Reshaping an antibody against a DUF2147 protein

The surface this antibody covers combines exposed hydrophobic side chains, on a short helix and a nearby strand and loop, with a rim rich in arginine. It belongs to a DUF2147 domain-containing protein from Roseobacteraceae, possibly one domain of a longer chain.

Target: MRSIVLACVFGLWASAPAYAKDSIVGVWQTEPDRKELTSHIEVAPCGAGYCGRVLRAFDPTGAEVTTRNIGRMLFWDMKPQDNGTFGGGAAYVPILNVTTSNVALTLSGERLEVKGRVGLMRGTQVWTRLR

Starting antibody Fv: VH: EVQLVESGGGLIQPGGSLRLSCAASGLTYSSLVSSWVRQAPGKGLEWVSVIFADGDTDYADSVKGRFTISRDNSKNTLYLQMNSLRAEDTAVYYCARRGNFSESWGQGTLVTVSS VL: DIQMTQSPSSLSASVGDRVTITCQASQDIDDSLNWYQQKPGKAPKLLIYDASTLYTGVPSRFSGSGSGTDFTFTISSLQPEDIATYYCQQFSYTTMTFGQGTRLEIK

Predicted complex (target, then binder):
Amino acid sequence: MRSIVLACVFGLWASAPAYAKDSIVGVWQTEPDRKELTSHIEVAPCGAGYCGRVLRAFDPTGAEVTTRNIGRMLFWDMKPQDNGTFGGGAAYVPILNVTTSNVALTLSGERLEVKGRVGLMRGTQVWTRLR
Amino acid sequence: EVQLVESGGGLIQPGGSLRLSCAASGLTYSSLVSSWVRQAPGKGLEWVSVIFADGDTDYADSVKGRFTISRDNSKNTLYLQMNSLRAEDTAVYYCARRGNFSESWGQGTLVTVSS
Amino acid sequence: DIQMTQSPSSLSASVGDRVTITCQASQDIDDSLNWYQQKPGKAPKLLIYDASTLYTGVPSRFSGSGSGTDFTFTISSLQPEDIATYYCQQFSYTTMTFGQGTRLEIK
């Protein structure tokens, strides 16, 4: 797992005004997975919280590919928490084929940190906003 | 209580093939991660291959293209197909399975690659 | 590829001694590091995961610490049954690499 914590531009980026970017709603690009694939995740309101769904996937050359996760809901019922994160919902972890309630989202500018835990295993990714 | 038993090891000539099996017994659980780890005589542990719950696989560079991990969930069995064997593949091969809060290892099976 | 380097390669200590083994990763692995014990003729046993969390049933004399690239495994008071080889392992969804091991013997 690669931790990409460097912001592309530290909050001084004029092309990303805070207007539409104050929420987790949007389309986000994941870090590359073990097969070097990246995905675009749509985060949108659903019910009383927020859901994330896989829209598209890409290989290392940037070409769009079809995976079994296209269209899959990765997380749901994620709600704002007192500590500034989003939680209280659940996530499906495709590589482990399990659902976990140990998941949290943290918004920081154009970045969305996604943390999850399944028993003895945990993972963190930092997604970058596309829109 | 998952018990893992490896089998299929033995003596083989360089260039030969072997298929290792790792049968799980006891109460069945979904393995989140299943792997093969080998240990050459007198040497340390070396990760060989992994298969995840979704069926995705990965391999150490030293075995890529020659070894294939697979599983048969109906038999609760993990496999390692080893082709184009080399002397440096000589080792005890362990299978290991990790569930949510547990990790189980088999006893190992010896593969000796020698002319 | 992530490389895991253990120090020392072997170690002799007396019963009751504090034993320290280190592990260095070639790149930042946060705290995705396990410690294993392997006794002669036996499969490895998980002792510590997430760098510092004891696995169920492991005696409290075993501990681990560190994050990033530098990790430490400690036995607070060495017991005769702790004779074994100890391995660190980087473990994540993406990579799994063992250190070369540290053989521990009683003087």
């Amino acid at each position: 797992m690669r931790s990409i914590v460097l912001a592309c531009v530290f909050g001084l980026w004029a092309s990303a005004p805070a207007y539409a970017k104050d929420s987790i709603v949007g389309v986000w690009q994941t870090e590359p997975d073990r097969k070097e694939l990246t995905s675009h995740i749509e985060v949108a309101p659903c019910g009383a919280g927020y859901c994330g769904r896989v829209l598209r996937a890409f290989d290392p050359t940037g070409a769009e590919v079809t995976t079994r996760n296209i269209g899959r809901m990765l997380f749901w019922d994620m709600k704002p928490q007192d500590n500034g994160t989003f939680g209280g919902g659940a996530a499906y972890v495709p590589i482990l084929n399990v659902t976990t309630s140990n998941v949290a989202l943290t918004l920081s500018g154009e970045r969305l940190e996604v943390k999850g835990r399944v028993g003895l295993m945990r993972g963190t990714q930092v997604w970058t906003r596309l829109r | 209580e998952v018990q893992l038993v490896e089998s299929g090891g033995g003596l083989i000539q360089p260039g030969g093939s072997l298929r290792l099996s790792c049968a799980a017994s006891g109460l069945t659980y979904s393995s989140l991660v299943s792997s093969w780890v080998r240990q050459a005589p007198g040497k340390g542990l070396e990760w060989v291959s992994v298969i995840f719950a979704d069926g995705d696989t990965d391999y150490a560079d030293s075995v890529k293209g020659r070894f294939t991990i697979s599983r048969d969930n109906s038999k609760n069995t993990l496999y390692l197909q080893m082709n184009s064997l080399r002397a440096e593949d000589t080792a005890v091969y362990y299978c290991a399975r990790r569930g949510n809060f547990s990790e189980s290892w088999g006893q190992g099976t010896l593969v000796t690659v020698s002319s | 590829d992530i490389q895991m380097t253990q120090s020392p390669s072997s170690l002799s200590a007396s019963v009751g001694d504090r034993v320290t083994i280190t592990c260095q990763a070639s790149q930042d692995i946060d705290d995705s590091l396990n410690w294993y014990q392997q006794k002669p003729g036996k499969a490895p046993k998980l002792l510590i995961y997430d760098a510092s969390t004891l696995y169920t049933g492991v005696p409290s004399r075993f501990s681990g610490s560190g994050s990033g690239t530098d990790f430490t495994f400690t036995i607070s008071s060495l017991q005769p049954e702790d004779i074994a080889t100890y391995y660190c392992q980087q473990f994540s969804y993406t990579t799994m690499t063992f250190g070369q091991g540290t053989r521990l013997e009683i003087k």

H: and L: mark the antibody's heavy and light chains, each numbered sequentially, and target residues have no prefix. Every structure and verdict here comes from a prediction model, with nothing measured at the bench. Each candidate is built on and compared with the parent, the best design so far.

1. What does H:Leu32Arg + H:Val33Ala + H:Phe52Trp do? The CDR-H1 leucine and valine rest on Met121, while the CDR-H2 phenylalanine meets Arg34 and Ile95. Result: the trio is predicted to diminish binding and is dropped. H:Arg32 keeps Met121 and hydrogen-bonds to the Leu96 backbone, but H:Ala33 only grazes Met121, and H:Trp52 trades Arg34 for Leu96. The lost packing may outweigh the gains.

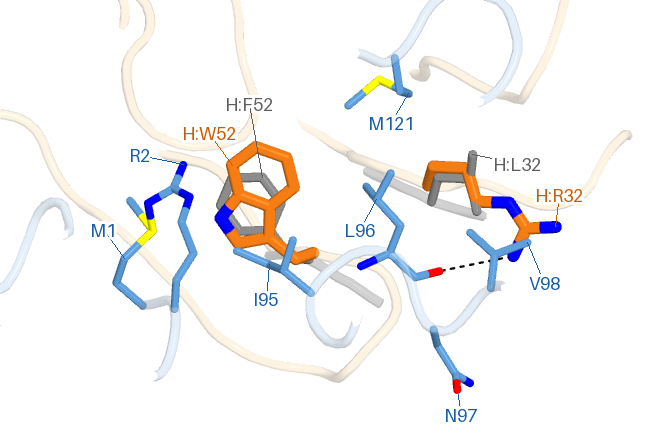
H:Leu32Arg and H:Phe52Trp near Ile95, Leu96, Val98 and Met121, with old side chains gray, new ones orange and target residues blue. In every panel, a dashed line is a polar contact in that particular model; some don't hold up in repeat predictions, and the text doesn't count them.

2. How does H:Asp58Glu + H:Phe101Glu + H:Ser102Arg fare? H:Asp58 forms a salt bridge with Arg34; in CDR-H3, H:Phe101 lies against Gly119 and H:Ser102 skims Leu120. Result: predicted binding holds about level, so the parent stays. H:Glu58 preserves the bridge, and the other two only brush Leu120. New polar contacts elsewhere may offset the missing ring.

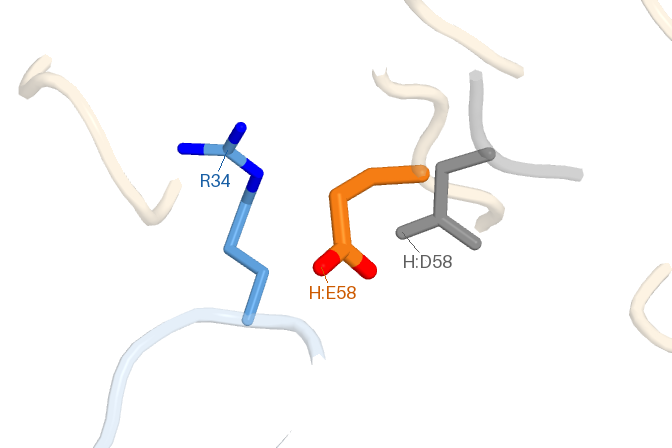
H:Asp58Glu beside Arg34.

3. What happens with L:Asp31Thr, at a CDR-L1 residue salt-bridged to Arg122? Result: it is predicted to boost binding and becomes the parent. Threonine hydrogen-bonds to Arg122, while neighboring L:Asp30 takes over the salt bridge. The arginine thus keeps a charged partner, perhaps with less crowding of negative charge.

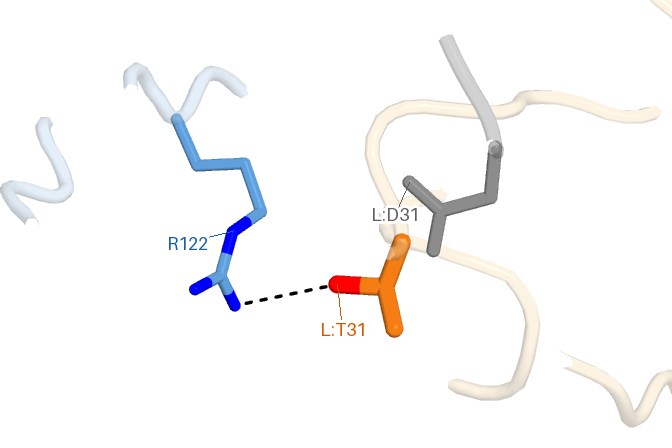
L:Asp31Thr beside Arg122.

4. What about H:Asp54Asn, where the aspartate sits against Pro94 and Ile95 and makes a backbone hydrogen bond with the latter? Result: the model predicts a boost in binding, and the swap is carried forward. Those contacts persist, though H:Ala53 loses its backbone bond to Ile95. The contacts don't explain the gain, but a neutral amide may be easier to bury against this hydrophobic helix.

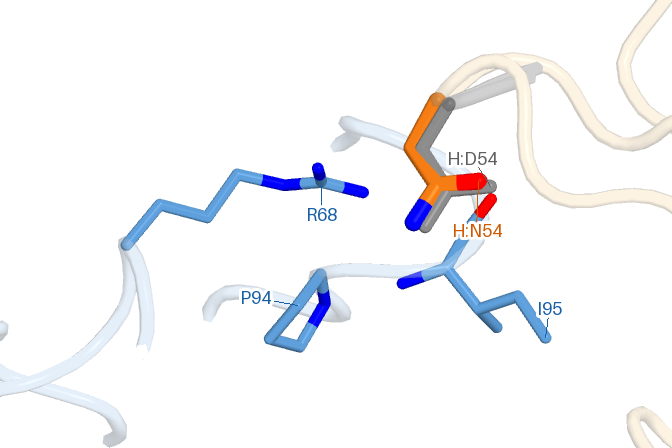
H:Asp54Asn with Arg68, Pro94 and Ile95.

5. How does H:Leu32Phe, alone, affect the spot where leucine meets Met121? Result: binding is predicted to diminish, and leucine stays. The phenylalanine finds no consistent contact, and H:Asn100 loses a hydrogen bond to Gly119. The rigid ring probably fits less well, despite being hydrophobic too.

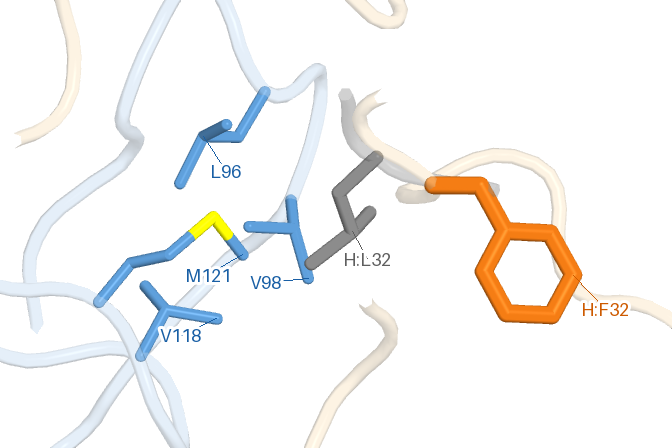
H:Leu32Phe near Leu96, Val98, Val118 and Met121.

6. What comes of H:Glu103Arg, a charge reversal at a CDR-H3 residue just grazing Leu120? Result: it is predicted to diminish binding sharply and is discarded. The model can no longer place the antibody with confidence. So faint an original contact cannot explain this; the glutamate may support the loop or offset the target's positive charge.

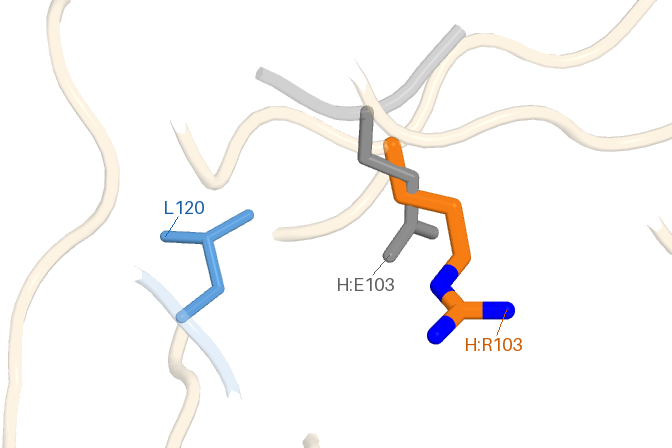
H:Glu103Arg near Leu120, placed on the parent's pose.

7. Where does L:Asp30Ser + L:Ser92Leu + L:Thr94Ser lead? L:Asp30 pairs with Lys115; in CDR-L3, L:Ser92 skims Arg122, and L:Thr94 holds Arg34 through packing and a backbone hydrogen bond. Result: the set is predicted to diminish binding greatly and is left behind. All three replacements make only glancing contact, and L:Tyr93 loses its hold on Val93, Leu96 and Gly116. The light chain's grip seems to loosen, though no single swap can be blamed.

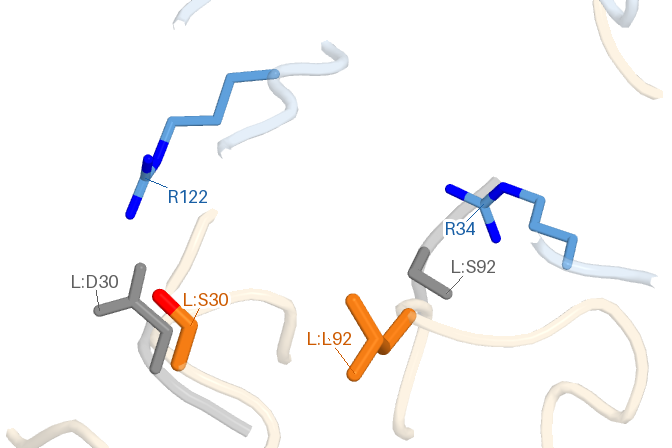
L:Asp30Ser and L:Ser92Leu near Arg34 and Arg122, with the parent placed on the new pose.

8. What does L:Ser92Asp do, given the serine's faint contact with Arg122? Result: predicted binding is essentially unchanged, and serine remains. Aspartate stays just as peripheral and forms no salt bridge. Opposite charges presumably need suitable geometry as well as proximity.

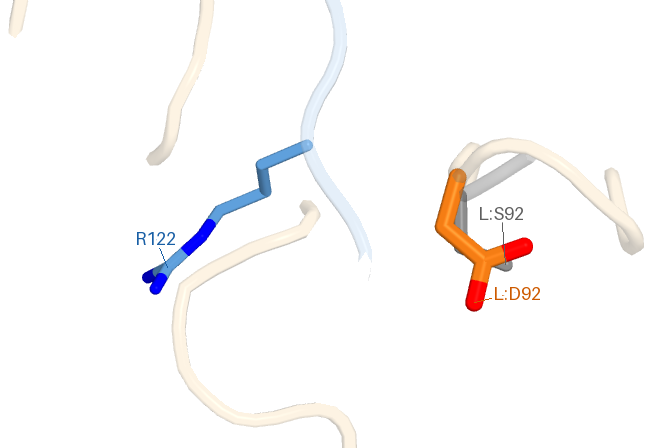
L:Ser92Asp beside Arg122.

9. What follows from L:Tyr49Phe, which removes the hydroxyl from a framework residue lying against Leu120? Result: the model sees little difference in binding, so tyrosine is retained. Phenylalanine covers Leu120 too, suggesting that the hydroxyl contributes little.

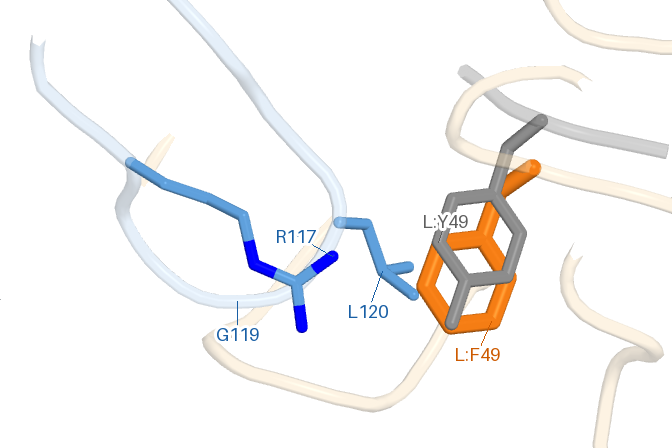
L:Tyr49Phe with Arg117, Gly119 and Leu120.

10. How does H:Phe52Gln play out, replacing the ring against Arg34 and Ile95? Result: binding is predicted to diminish steeply, and the parent stands. No reliable pose emerges. A flexible, polar glutamine probably cannot replace a flat face that suits both isoleucine and arginine.

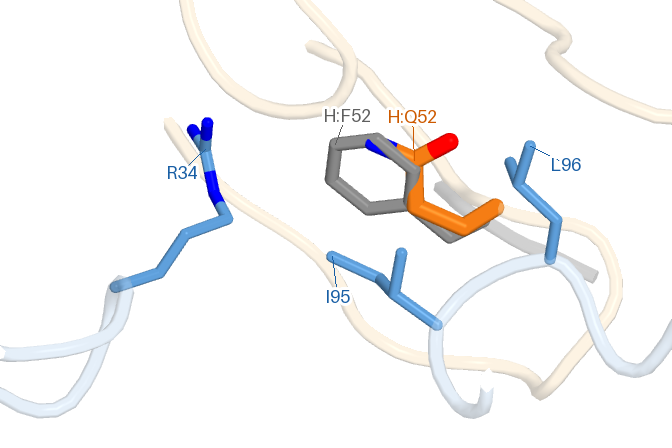
H:Phe52Gln near Arg34, Ile95 and Leu96, placed on the parent's pose.

11. What if L:Tyr49Lys replaces the tyrosine on Leu120? Result: this candidate is predicted to diminish binding severely and is set aside. Lysine still reaches Leu120, so contact alone is not enough. Losing the ring and adding positive charge near Arg117 are both plausible costs.

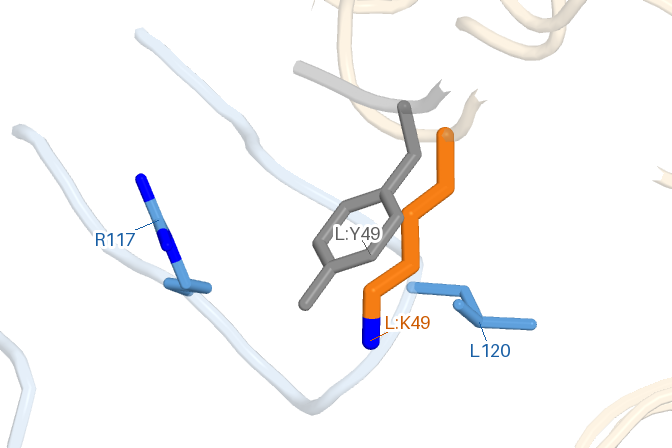
L:Tyr49Lys with Arg117 and Leu120.

12. What is the effect of H:Asp58Ala + H:Asn100Val + L:Tyr93Trp? H:Asp58 pairs with Arg34, and H:Asn100 hydrogen-bonds to the Gly119 and Leu120 backbones. L:Tyr93 spreads across Val93, Leu96, Val118 and Met121 to Gly123, and bonds to the Gly116 backbone. Result: binding is predicted to stay much the same, and none is kept. The salt bridge and the bonds to Gly119 and Gly116 disappear, while tryptophan remains broadly packed. Its larger surface may compensate, but the effects cannot be separated.

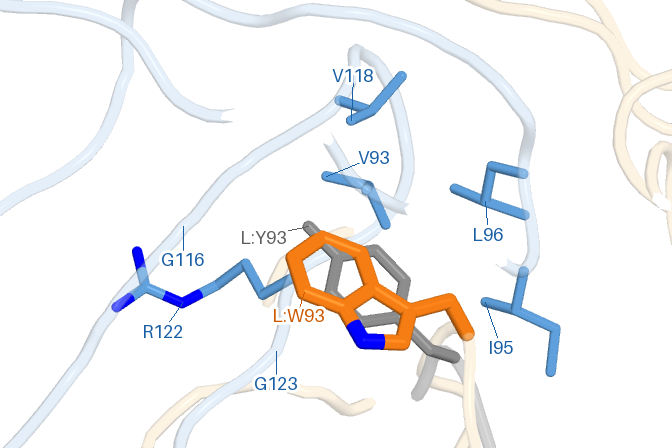
L:Tyr93Trp among Val93, Leu96, Gly116, Val118 and Arg122.

13. And L:Tyr49Arg, at the same tyrosine against Leu120? Result: predicted binding diminishes drastically, so tyrosine stays. Arginine touches Leu120, but L:Asp50 loses its bridge to Arg117 and L:Tyr55 leaves Leu120. With the phenylalanine and lysine results, this suggests that the site prefers an uncharged ring.

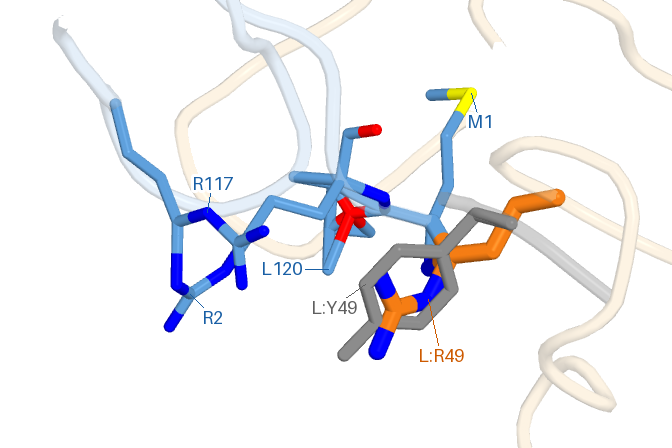
L:Tyr49Arg with Arg117 and Leu120.

14. What does L:Asp50Tyr bring to a CDR-L2 position salt-bridged to Arg117 and Arg122? Result: it is predicted to diminish binding heavily and goes no further. The model settles on no trustworthy arrangement. Tyrosine removes the arginines' negative partner and adds bulk, either of which could be responsible.

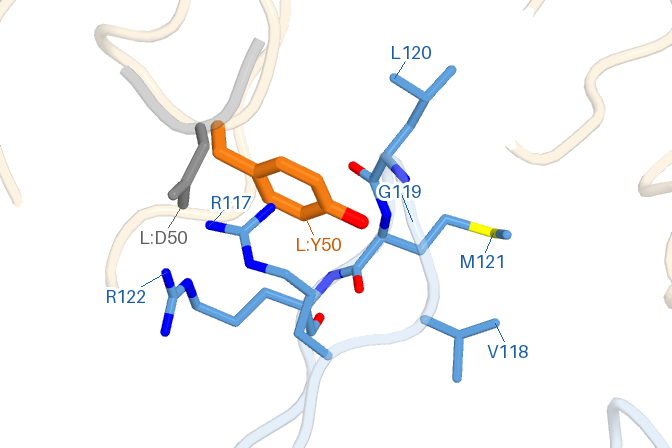
L:Asp50Tyr near the stretch from Arg117 to Arg122, placed on the parent's pose.

15. How does H:Phe101Trp + L:Thr53Lys + L:Tyr93Trp compare? H:Phe101 lies on Gly119, L:Thr53 has no regular target contact, and L:Tyr93 spans the patch around Val93, Leu96 and Val118. Result: the combination is predicted to boost binding and becomes the parent. H:Trp101 adds Leu120, and L:Trp93 reaches Ile95 while giving up Met121 and the Gly116 hydrogen bond. L:Lys53 sits near the like-charged Arg117. Wider aromatic coverage may outweigh that repulsion, but no swap earns individual credit.

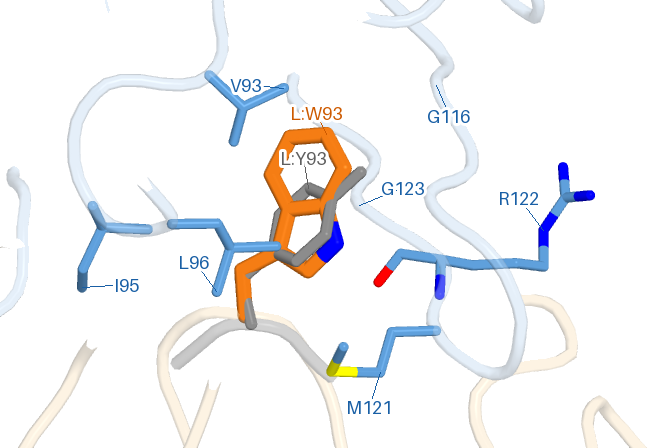
L:Tyr93Trp among Val93, Ile95, Leu96, Gly116 and Arg122.

16. What happens with H:Phe52Leu + L:Asp30Asn + L:Thr94Pro? H:Phe52 meets Arg34 and Ile95, L:Asp30 bridges to Lys115 and Arg122, and L:Thr94 makes a backbone hydrogen bond to Arg34. Result: the model predicts greatly diminished binding, and the parent is kept. Leucine holds only Ile95, asparagine loses the bridges, and proline touches Arg34 without the hydrogen bond. Together they probably weaken the hold on the basic rim.

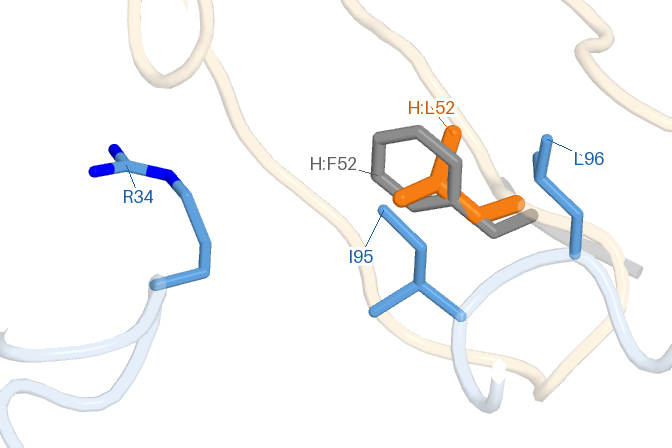
H:Phe52Leu with Arg34, Ile95 and Leu96.

17. What does L:Ser92Gln do where serine skims Arg122? Result: no clear change in binding is predicted, and serine stays. Glutamine merely brushes Arg122 and Thr124. As with aspartate, this position seems too peripheral for a polar swap to matter.

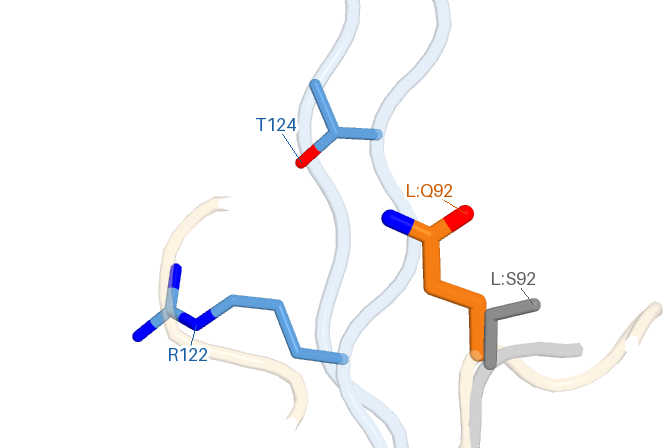
L:Ser92Gln with Arg122 and Thr124.

The best design is candidate 15, carrying H:Asp54Asn + H:Phe101Trp + L:Asp31Thr + L:Thr53Lys + L:Tyr93Trp. It has a confidently modelled interface and is predicted to bind far better than the starting antibody.

Final design: VH: EVQLVESGGGLIQPGGSLRLSCAASGLTYSSLVSSWVRQAPGKGLEWVSVIFANGDTDYADSVKGRFTISRDNSKNTLYLQMNSLRAEDTAVYYCARRGNWSESWGQGTLVTVSS VL: DIQMTQSPSSLSASVGDRVTITCQASQDIDTSLNWYQQKPGKAPKLLIYDASKLYTGVPSRFSGSGSGTDFTFTISSLQPEDIATYYCQQFSWTTMTFGQGTRLEIK

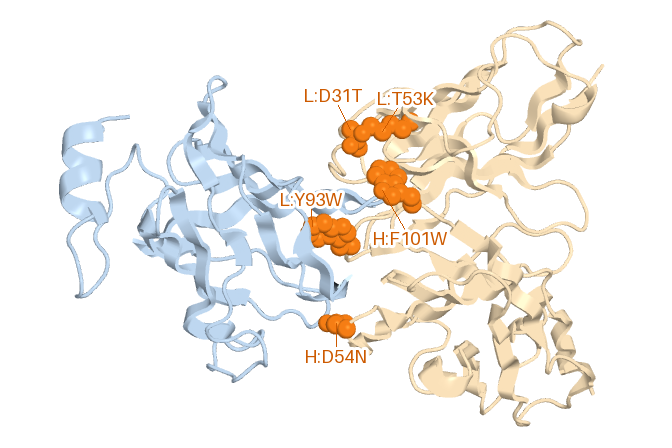
The whole final complex, with the target pale blue, the antibody pale orange and changed side chains as orange spheres.

What does this target want? The predictions favor close hydrophobic cover for Ile95, Leu120 and Met121: phenylalanine at H:52, an aromatic ring at L:49, and leucine at H:32 alongside H:Val33. Tryptophans at H:101 and L:93 fit well, though their support comes only from combined swaps.

Around the basic rim, the predictions favor keeping L:Asp50 and H:Glu103 and, less certainly, L:Asp30 and L:Thr94. Acid is not preferred everywhere: neutral threonine at L:31 and asparagine at H:54 do better than aspartate, and polar swaps at L:92 change little. The changes to avoid, by these models, are positive charge at L:49 or H:103, a bulky ring at H:32 or L:50, and loss of the ring at H:52.